# Nanobody variants against a mannose-6-phosphate isomerase domain protein

The target is the mannose-6-phosphate isomerase type II C-terminal domain-containing protein from Veillonella.

Target sequence: MIELKTSSVKINEIVERPWGYYRVLEWQKNYVLKHIVISINSKISLQLHLLRNELWYVYSGTGLVTLDDLKFIICPDNIILIPRNHIHRLENISNTPLQILELQEGDYIDENDIIRIDDAYGRV

Starting nanobody, numbered sequentially rather than by an antibody scheme: EVQLVESGGGLVQPGGSLRLSCAASGRLFSRLDVAWYRQAPGKGRELVAGIVNHYVLVYADSVKGRFTISRDNAKNTLYLQMNSLRPEDTAVYYCAASKKPVIIAYLLDENSFDYWGQGTLVTVSS

This is the structural model for those sequences.
């Protein structure tokens, strides 16, 4: 018998992080929608994912994206696809919170699907 | 169909400046994803700069701070302002365009663009 795994993820619950916070707006087997808020002078560590693609919609603020060997600025209404296996980082370079809606998509969405390249412990 | 014609290449001394232009044919230029690529002798074609996905500006690390990509939608023209030129900037420069949204992660793969110009040669030497 195959039982569905239960999840500890609570919809709309704020999850605090050193760089800001996020909340899960919708969680399904093959996709997750998050609202991510990055504080002023903060950045998410350089990382990649093996099993999921991410689509970012910039709701407010201005960000600096590292994506593999590319660096570029994102602004409200920009839409960015981060395919699986691509190294990325998002840094808030504005004087207001950087807010994005992140759609995660893949065959399996797992919160532990993260490989950190730069140690966020030393780079936050 | 989109046709692209580059101009503005030439010989320039190190530290000099050039402005490349790419004239595009057709309607709806403002909706195209566009980029400049370059190819030095014996090397593959590499990204220089792009305007993609609702005005996202992307630059290769080697040119950031020195080159500026822009476009004039009224004139259907893409520009590349090149300042502080170096001998390693010597290459044939190509204008590229796509009617489909380009995935930024794939900009290093030139197959992301459907339309290409003929190229314009930039030579940086004393």
């Amino acid at each position: 018998m195959i039982e569905l795994k239960t999840s500890s993820v609570k919809i709309n619950e704020i999850v605090e992080r050193p760089w800001g916070y996020y909340r899960v707006l919708e969680w399904q087997k093959n996709y997750v929608l998050k609202h991510i808020v990055i504080s002023i002078n903060s950045k998410i560590s350089l990382q990649l994912h093996l099993l999921r693609n991410e689509l970012w919609y910039v709701y407010s603020g201005t960000g600096l994206v590292t994506l593999d060997d590319l660096k570029f600025i994102i602004c409200p209404d920009n839409i960015i696809l981060i395919p699986r296996n691509h190294i990325h980082r998002l840094e808030n370079i504005s004087n207001t919170p950087l807010q994005i809606l992140e759609l995660q998509e893949g065959d399996y969405i797992d919160e532990n699907d993260i490989i950190r390249i730069d140690d966020a412990y030393g780079r936050v | 169909e989109v046709q692209l014609v580059e101009s503005g290449g030439g010989l320039v001394q190190p530290g000099g400046s050039l402005r490349l232009s790419c004239a595009a044919s057709g309607r709806l230029f403002s909706r195209l994803d566009v980029a400049w690529y370059r190819q030095a002798p014996g090397k593959g074609r590499e990204l220089v700069a792009g305007i993609v996905n609702h005005y996202v500006l992307v630059y290769a690390d080697s040119v950031k701070g020195r080159f500026t990509i822009s476009r004039d939608n009224a004139k259907n023209t893409l520009y590349l302002q090149m300042n502080s030129l170096r001998p390693e900037d010597t290459a044939v420069y190509y204008c590229a365009a796509s009617k489909k949204p380009v995935i930024i992660a794939y900009l290093l793969d030139e197959n992301s663009f459907d339309y290409w110009g003929q190229g314009t040669l930039v030579t940086v030497s004393s």

All structures and outcomes here are computed predictions, and none has been checked by experiment.

## 1. H54->Q, A105->Y, Y106->N

The starting nanobody is the first template, meaning the best design so far. Its CDR2 residue H54 grazes target N78. In CDR3, A105 and Y106 both rest against target P83 and H86, and A105 also meets target L67.

Once these substitutions are made, the predicted interaction is undermined. No reliable pose emerges. Tyrosine may be too large for the alanine's site, but the three effects cannot be separated.

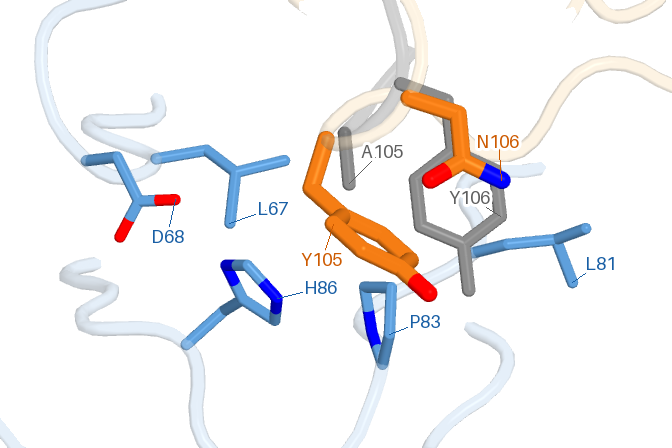
A105->Y and Y106->N near target L67, P83 and H86, with old side chains gray, new ones orange and target residues blue. Each close-up shows one of several predicted models, with close polar atoms joined by dashes; a bond that most other predictions lack is treated as absent in the text.

## 2. N53->G, H54->K, V56->I

In CDR2, N53 and H54 lightly touch target I79 and N78, respectively, while V56 sits against target F72 and N78.

The substitutions leave the nanobody a weaker predicted binder. Its placement is uncertain, so the contacts cannot show which change is responsible.

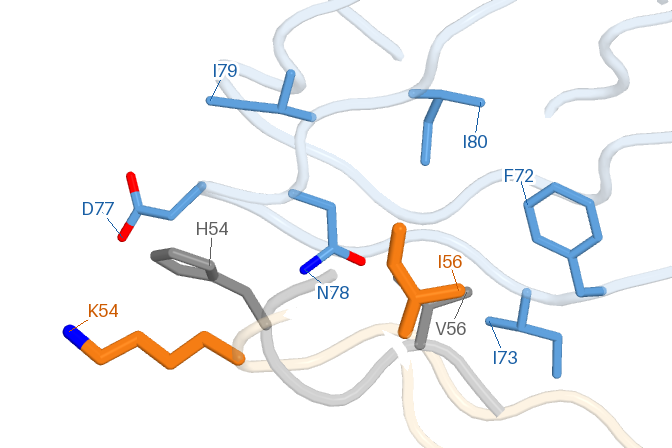
V56->I and H54->K beside target F72, N78 and I79.

## 3. Y106->A

Binder Y106 lies against P83 and H86 in a target loop.

Against the template, the Y106->A variant loses on predicted affinity. It has no dependable pose. The aromatic ring probably offers proline and histidine a broad packing surface that a methyl group cannot replace.

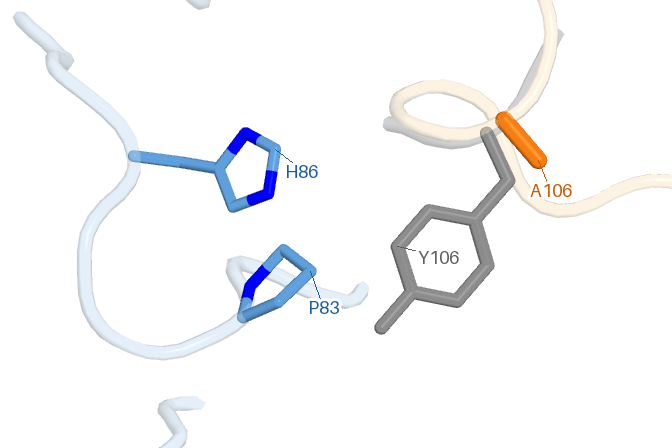
Y106->A beside target P83 and H86.

## 4. V56->Y, V58->L

These CDR2 valines share target F72, with V56 also contacting target N78 and V58 target L70.

The variant's modelled grip on the target is looser than before. No clear binding arrangement is found. Both side chains grow, so either could crowd the target's strands.

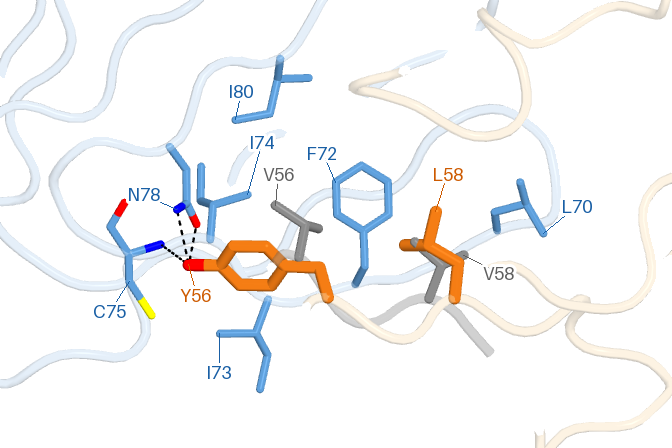
V56->Y and V58->L near target L70, F72 and N78.

## 5. V58->K, Y59->F, Y106->I

Binder V58 contacts target L70 and F72, its neighbour Y59 brushes target K71, and Y106 covers target P83 and H86.

With these substitutions made, the computed interaction is weakened. The new contacts are unresolved. Losing the ring at 106 is already costly in design 3, and a charge at the hydrophobic site of 58 may add to the penalty.

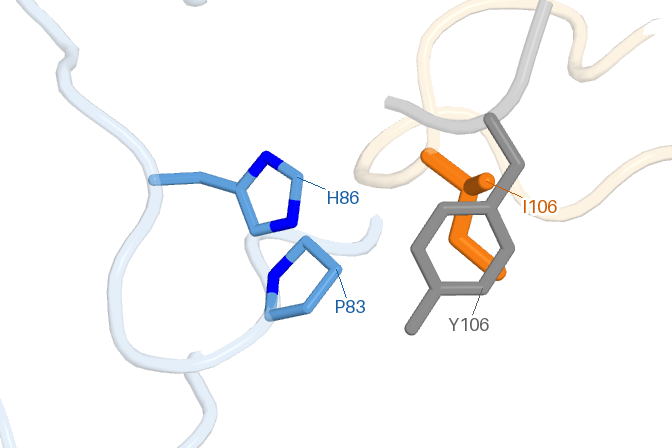
Y106->I overlaid on the template's pose, with target P83 and H86.

## 6. V56->L, L57->F, A105->V

Binder V56 meets target F72 and N78, L57 skims target F72 and I73, and A105 nestles among target L67, P83 and H86.

The three changes leave a binder that is expected to be weaker. It cannot be placed with confidence. Each substitution adds bulk, which suggests crowding without showing where.

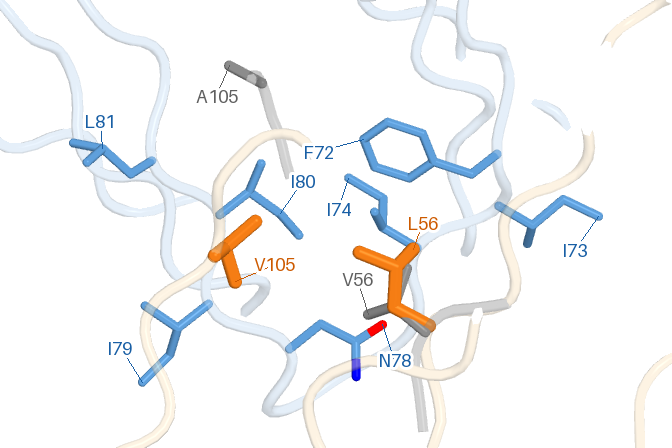
A105->V and V56->L overlaid on the template's pose, near target F72, N78 and L81.

## 7. I104->M

I104 in CDR3 presses against the hydrophobic target residues L67 and F72.

Compared with the template, the I104->M variant loses on computed affinity. Its pose is uncertain. Methionine is also hydrophobic, so the site probably depends on the branched, less flexible shape of isoleucine.

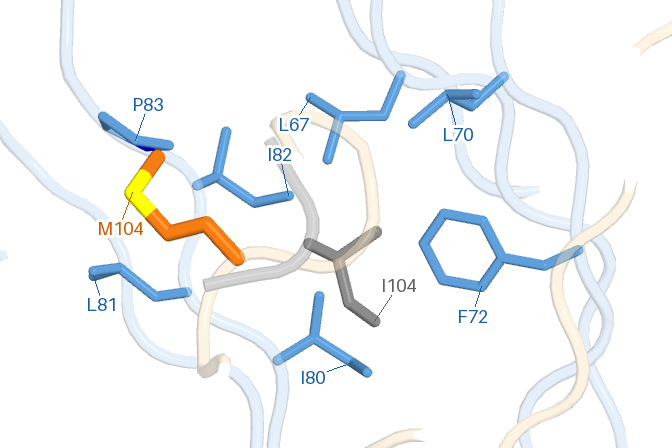
I104->M overlaid on the template's pose, near target L67 and F72.

## 8. V56->Y, Y59->H, L107->K

Binder V56 rests on target F72 and N78, Y59 just reaches target K71, and L107 in CDR3 leans on target L70.

This variant's predicted grip is looser than the template's. No trustworthy pose results. Tyrosine at 56 also features in design 4, although replacing a leucine contact with a charge could hurt as well.

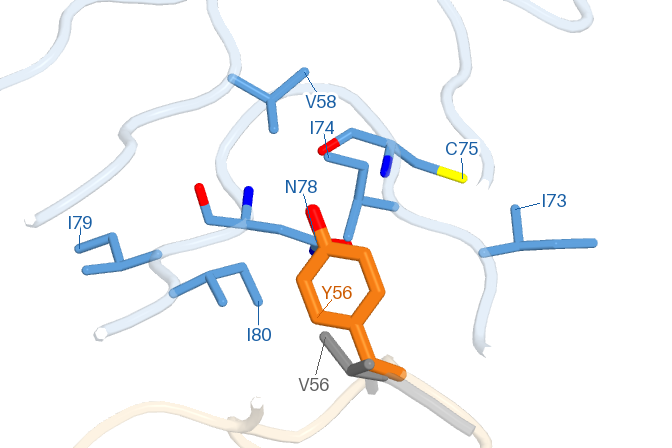
V56->Y overlaid on the template's pose, near target I74, N78 and I80.

## 9. L108->K

L108 in CDR3 lies against target L70, next to the acidic target residue D69.

Once L108->K is made, the predicted interaction is strengthened, and this design becomes the template. K108 forms a salt bridge with target D69, suggesting that charge pairing is worth more here than hydrophobic contact. Elsewhere, binder D61 loses its salt bridge to target K71, while binder K64 gains a hydrogen bond to that residue's backbone.

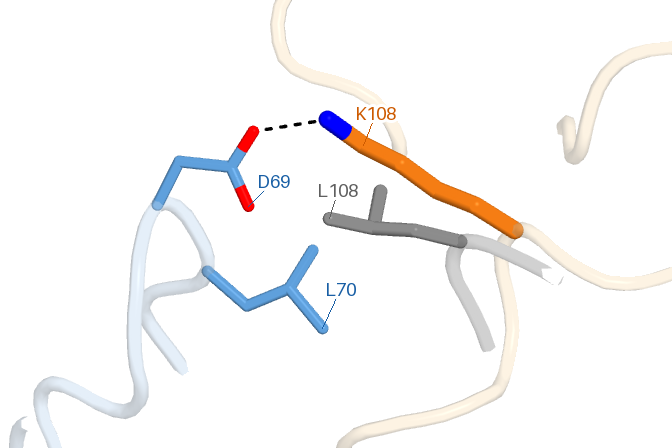
L108->K beside target D69 and L70.

## 10. V56->L

In the new template, binder V56 contacts target F72, N78 and I80.

V56->L leaves the nanobody a weaker predicted binder. Leucine keeps target N78 and I80 but trades F72 for I74, and binder K64 loses its hydrogen bond. Moving the branch one carbon farther from the backbone seems to spoil the fit against the phenyl ring.

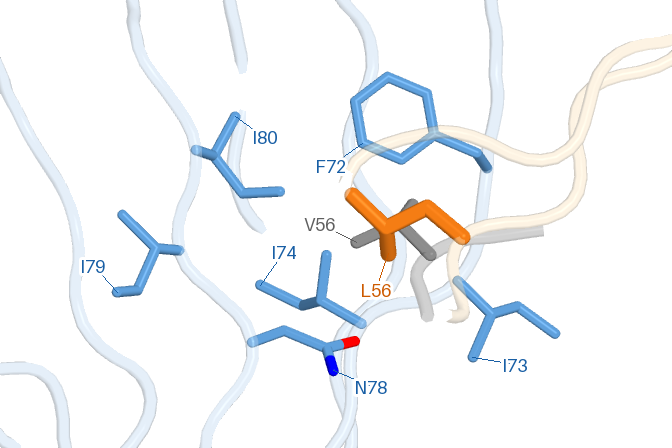
V56->L among target F72, I74, N78 and I80.

## 11. V56->I

The same binder valine, resting on target F72, N78 and I80, now becomes isoleucine.

Against the template, the V56->I variant wins on predicted affinity and is carried forward. It touches the same target residues. Isoleucine keeps valine's branch at the beta carbon and adds one carbon, probably filling the site better. This also suggests that V56->I is not by itself the problem in design 2.

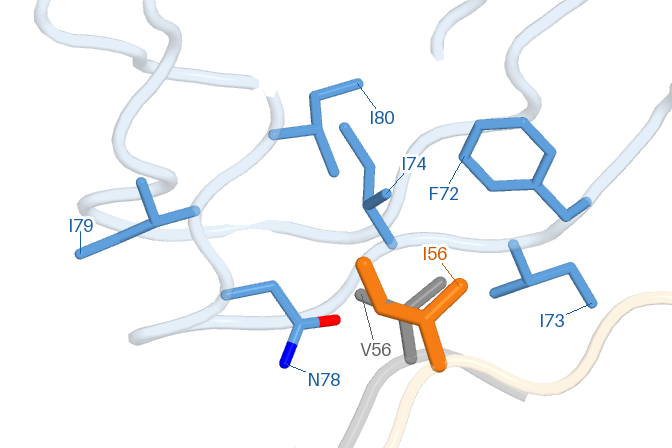
V56->I among target F72, N78 and I80.

## 12. V34->L, K108->R, E110->P

Binder K108 pairs with target D69. Neither V34 in CDR1 nor E110 in CDR3 touches the target consistently.

The variant's modelled grip is tighter than before, making it the template. R108 keeps the salt bridge, L34 and P110 make no lasting contact, and binder I103 gains packing against target P83. Arginine may pair better with aspartate, or proline may stiffen CDR3, but no substitution can be credited alone.

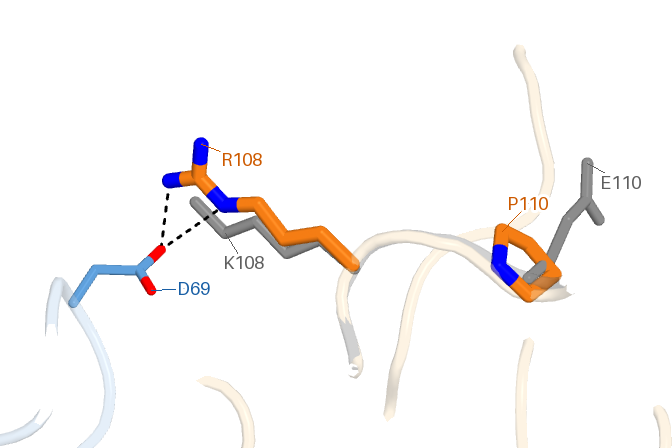
K108->R and E110->P with target D69.

## 13. I103->L

I103 in CDR3 now spans target L81 and P83.

Once I103->L is made, the predicted interaction is severely undermined. Leucine keeps target L81, but both it and binder Y106 lose target P83. New contacts appear from binder N53 to the target I79 backbone, I104 to target I80, and R108 to target D69, yet they do not compensate. Isoleucine's shape may help seat CDR3 against the proline.

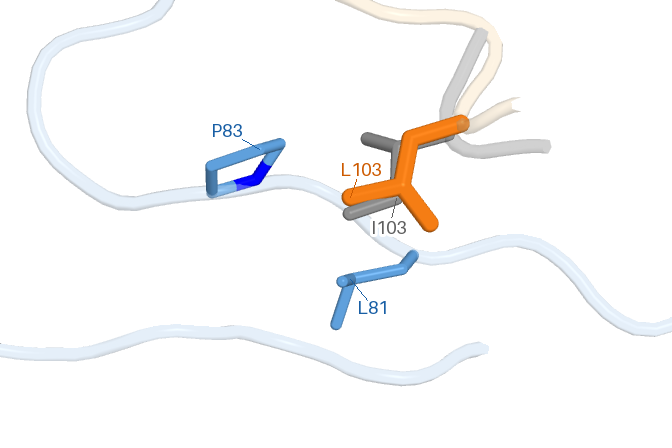
I103->L beside target L81 and P83.

## 14. L57->W, I103->L

Binder L57 only grazes target F72, while I103 sits on target L81 and P83.

The pair leaves the nanobody a much weaker predicted binder. W57 remains marginal despite its size, and L103 again misses target P83. Binder R108 adds packing against target D69, and binder K64 loses its hydrogen bond. Given design 13, I103->L is probably enough to explain the drop.

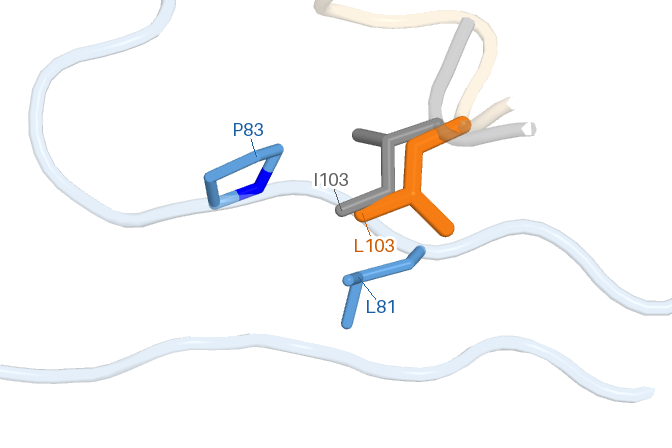
I103->L in this double variant, with target L81 and P83.

## 15. K99->S, Y106->A

In CDR3, K99 has no persistent target contact, whereas Y106 lies on target P83 and H86.

Against the template, this variant loses heavily on computed affinity. Neither new residue engages the target steadily, and the hydrogen bond from binder K64 disappears. As in design 3, the missing ring is the likely cause.

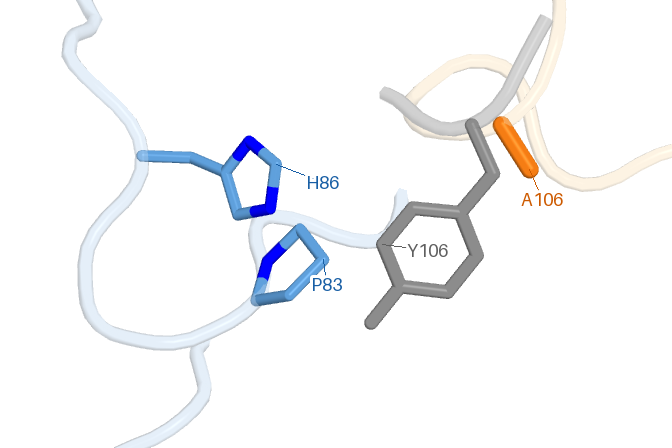
Y106->A with target P83 and H86.

## 16. I104->T, L107->F

Binder I104 contacts target L67 and F72, while L107 now only brushes target L70.

The variant's expected grip is far looser than before, and no reliable pose is found. Threonine keeps the beta branch but brings a smaller, polar side chain to a hydrophobic site. That is a plausible cause, though phenylalanine at 107 may contribute.

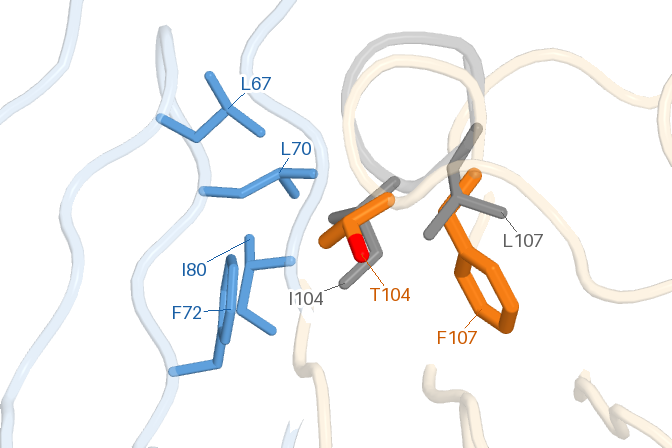
I104->T and L107->F near target L67, L70 and F72.

## 17. I56->L, Y59->W, A105->G

Binder I56 rests on target F72 and N78, Y59 skims target L70, and A105 fits among target L67, P83 and H86.

With all three changes made, the predicted interaction is greatly weakened. The new contacts cannot be assigned. Leucine at 56 is already unfavorable in design 10, and glycine may add to the damage by removing a packed methyl group and loosening CDR3.

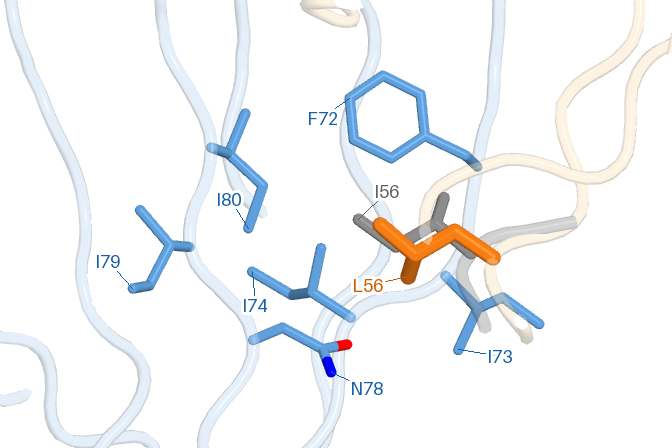
I56->L near target F72, I74 and N78.

## 18. N53->G, Y55->N

In CDR2, N53 lightly touches target I79 and I80, and Y55 has no stable partner on the target.

These substitutions leave the nanobody a stronger predicted binder, and both are kept. N55 hydrogen-bonds to target N78, which G53 grazes, although binder K64 loses its bond to target K71. The new polar contact may drive the gain, perhaps helped by glycine's backbone freedom, but neither change is tested alone.

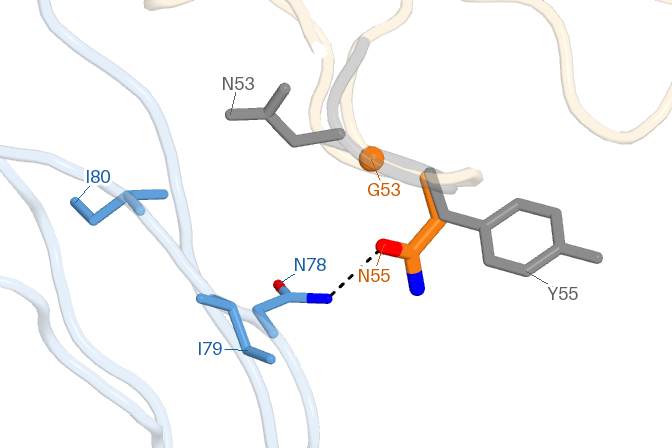
N53->G and Y55->N beside target N78, I79 and I80.

## The resulting nanobody

Design 18 is the best overall, with a confidently modelled interface and far better predicted binding than the start. It carries V34->L, N53->G, Y55->N, V56->I, L108->R and E110->P.

Final sequence: EVQLVESGGGLVQPGGSLRLSCAASGRLFSRLDLAWYRQAPGKGRELVAGIVGHNILVYADSVKGRFTISRDNAKNTLYLQMNSLRPEDTAVYYCAASKKPVIIAYLRDPNSFDYWGQGTLVTVSS

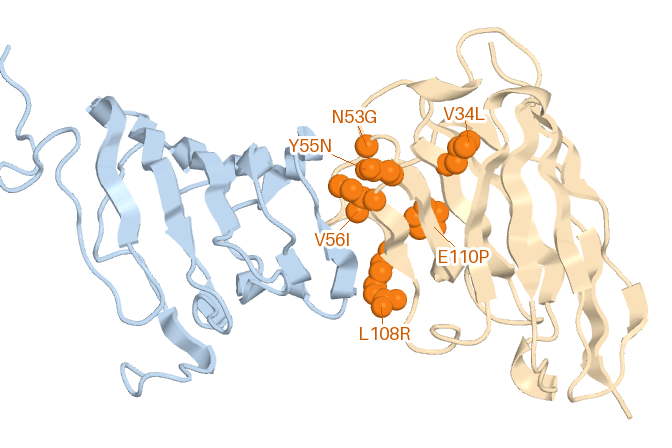
The final complex, with the target pale blue, the binder pale orange and side chains that differ from the start as orange spheres.

## What this target wants from a binder

The predictions favor closely fitted hydrophobic side chains. Binder I56 and V58 in CDR2 and I104 in CDR3 gather around target F72, while binder I103, a small A105 and an aromatic Y106 cover the patch formed by target L67, L81, P83 and H86. Single substitutions support isoleucine at 56, 103 and 104 and tyrosine at 106. The preferences at 58 and 105 rest only on combined changes.

Around this core, the predictions favor a positive charge at binder 108 for target D69 and, less certainly, asparagine at 55 for target N78, together with glycine at 53. They disfavor removing the ring at 106, and even mild-looking swaps such as leucine at 56 or 103 and methionine at 104. At these positions, shape appears to matter as well as hydrophobicity.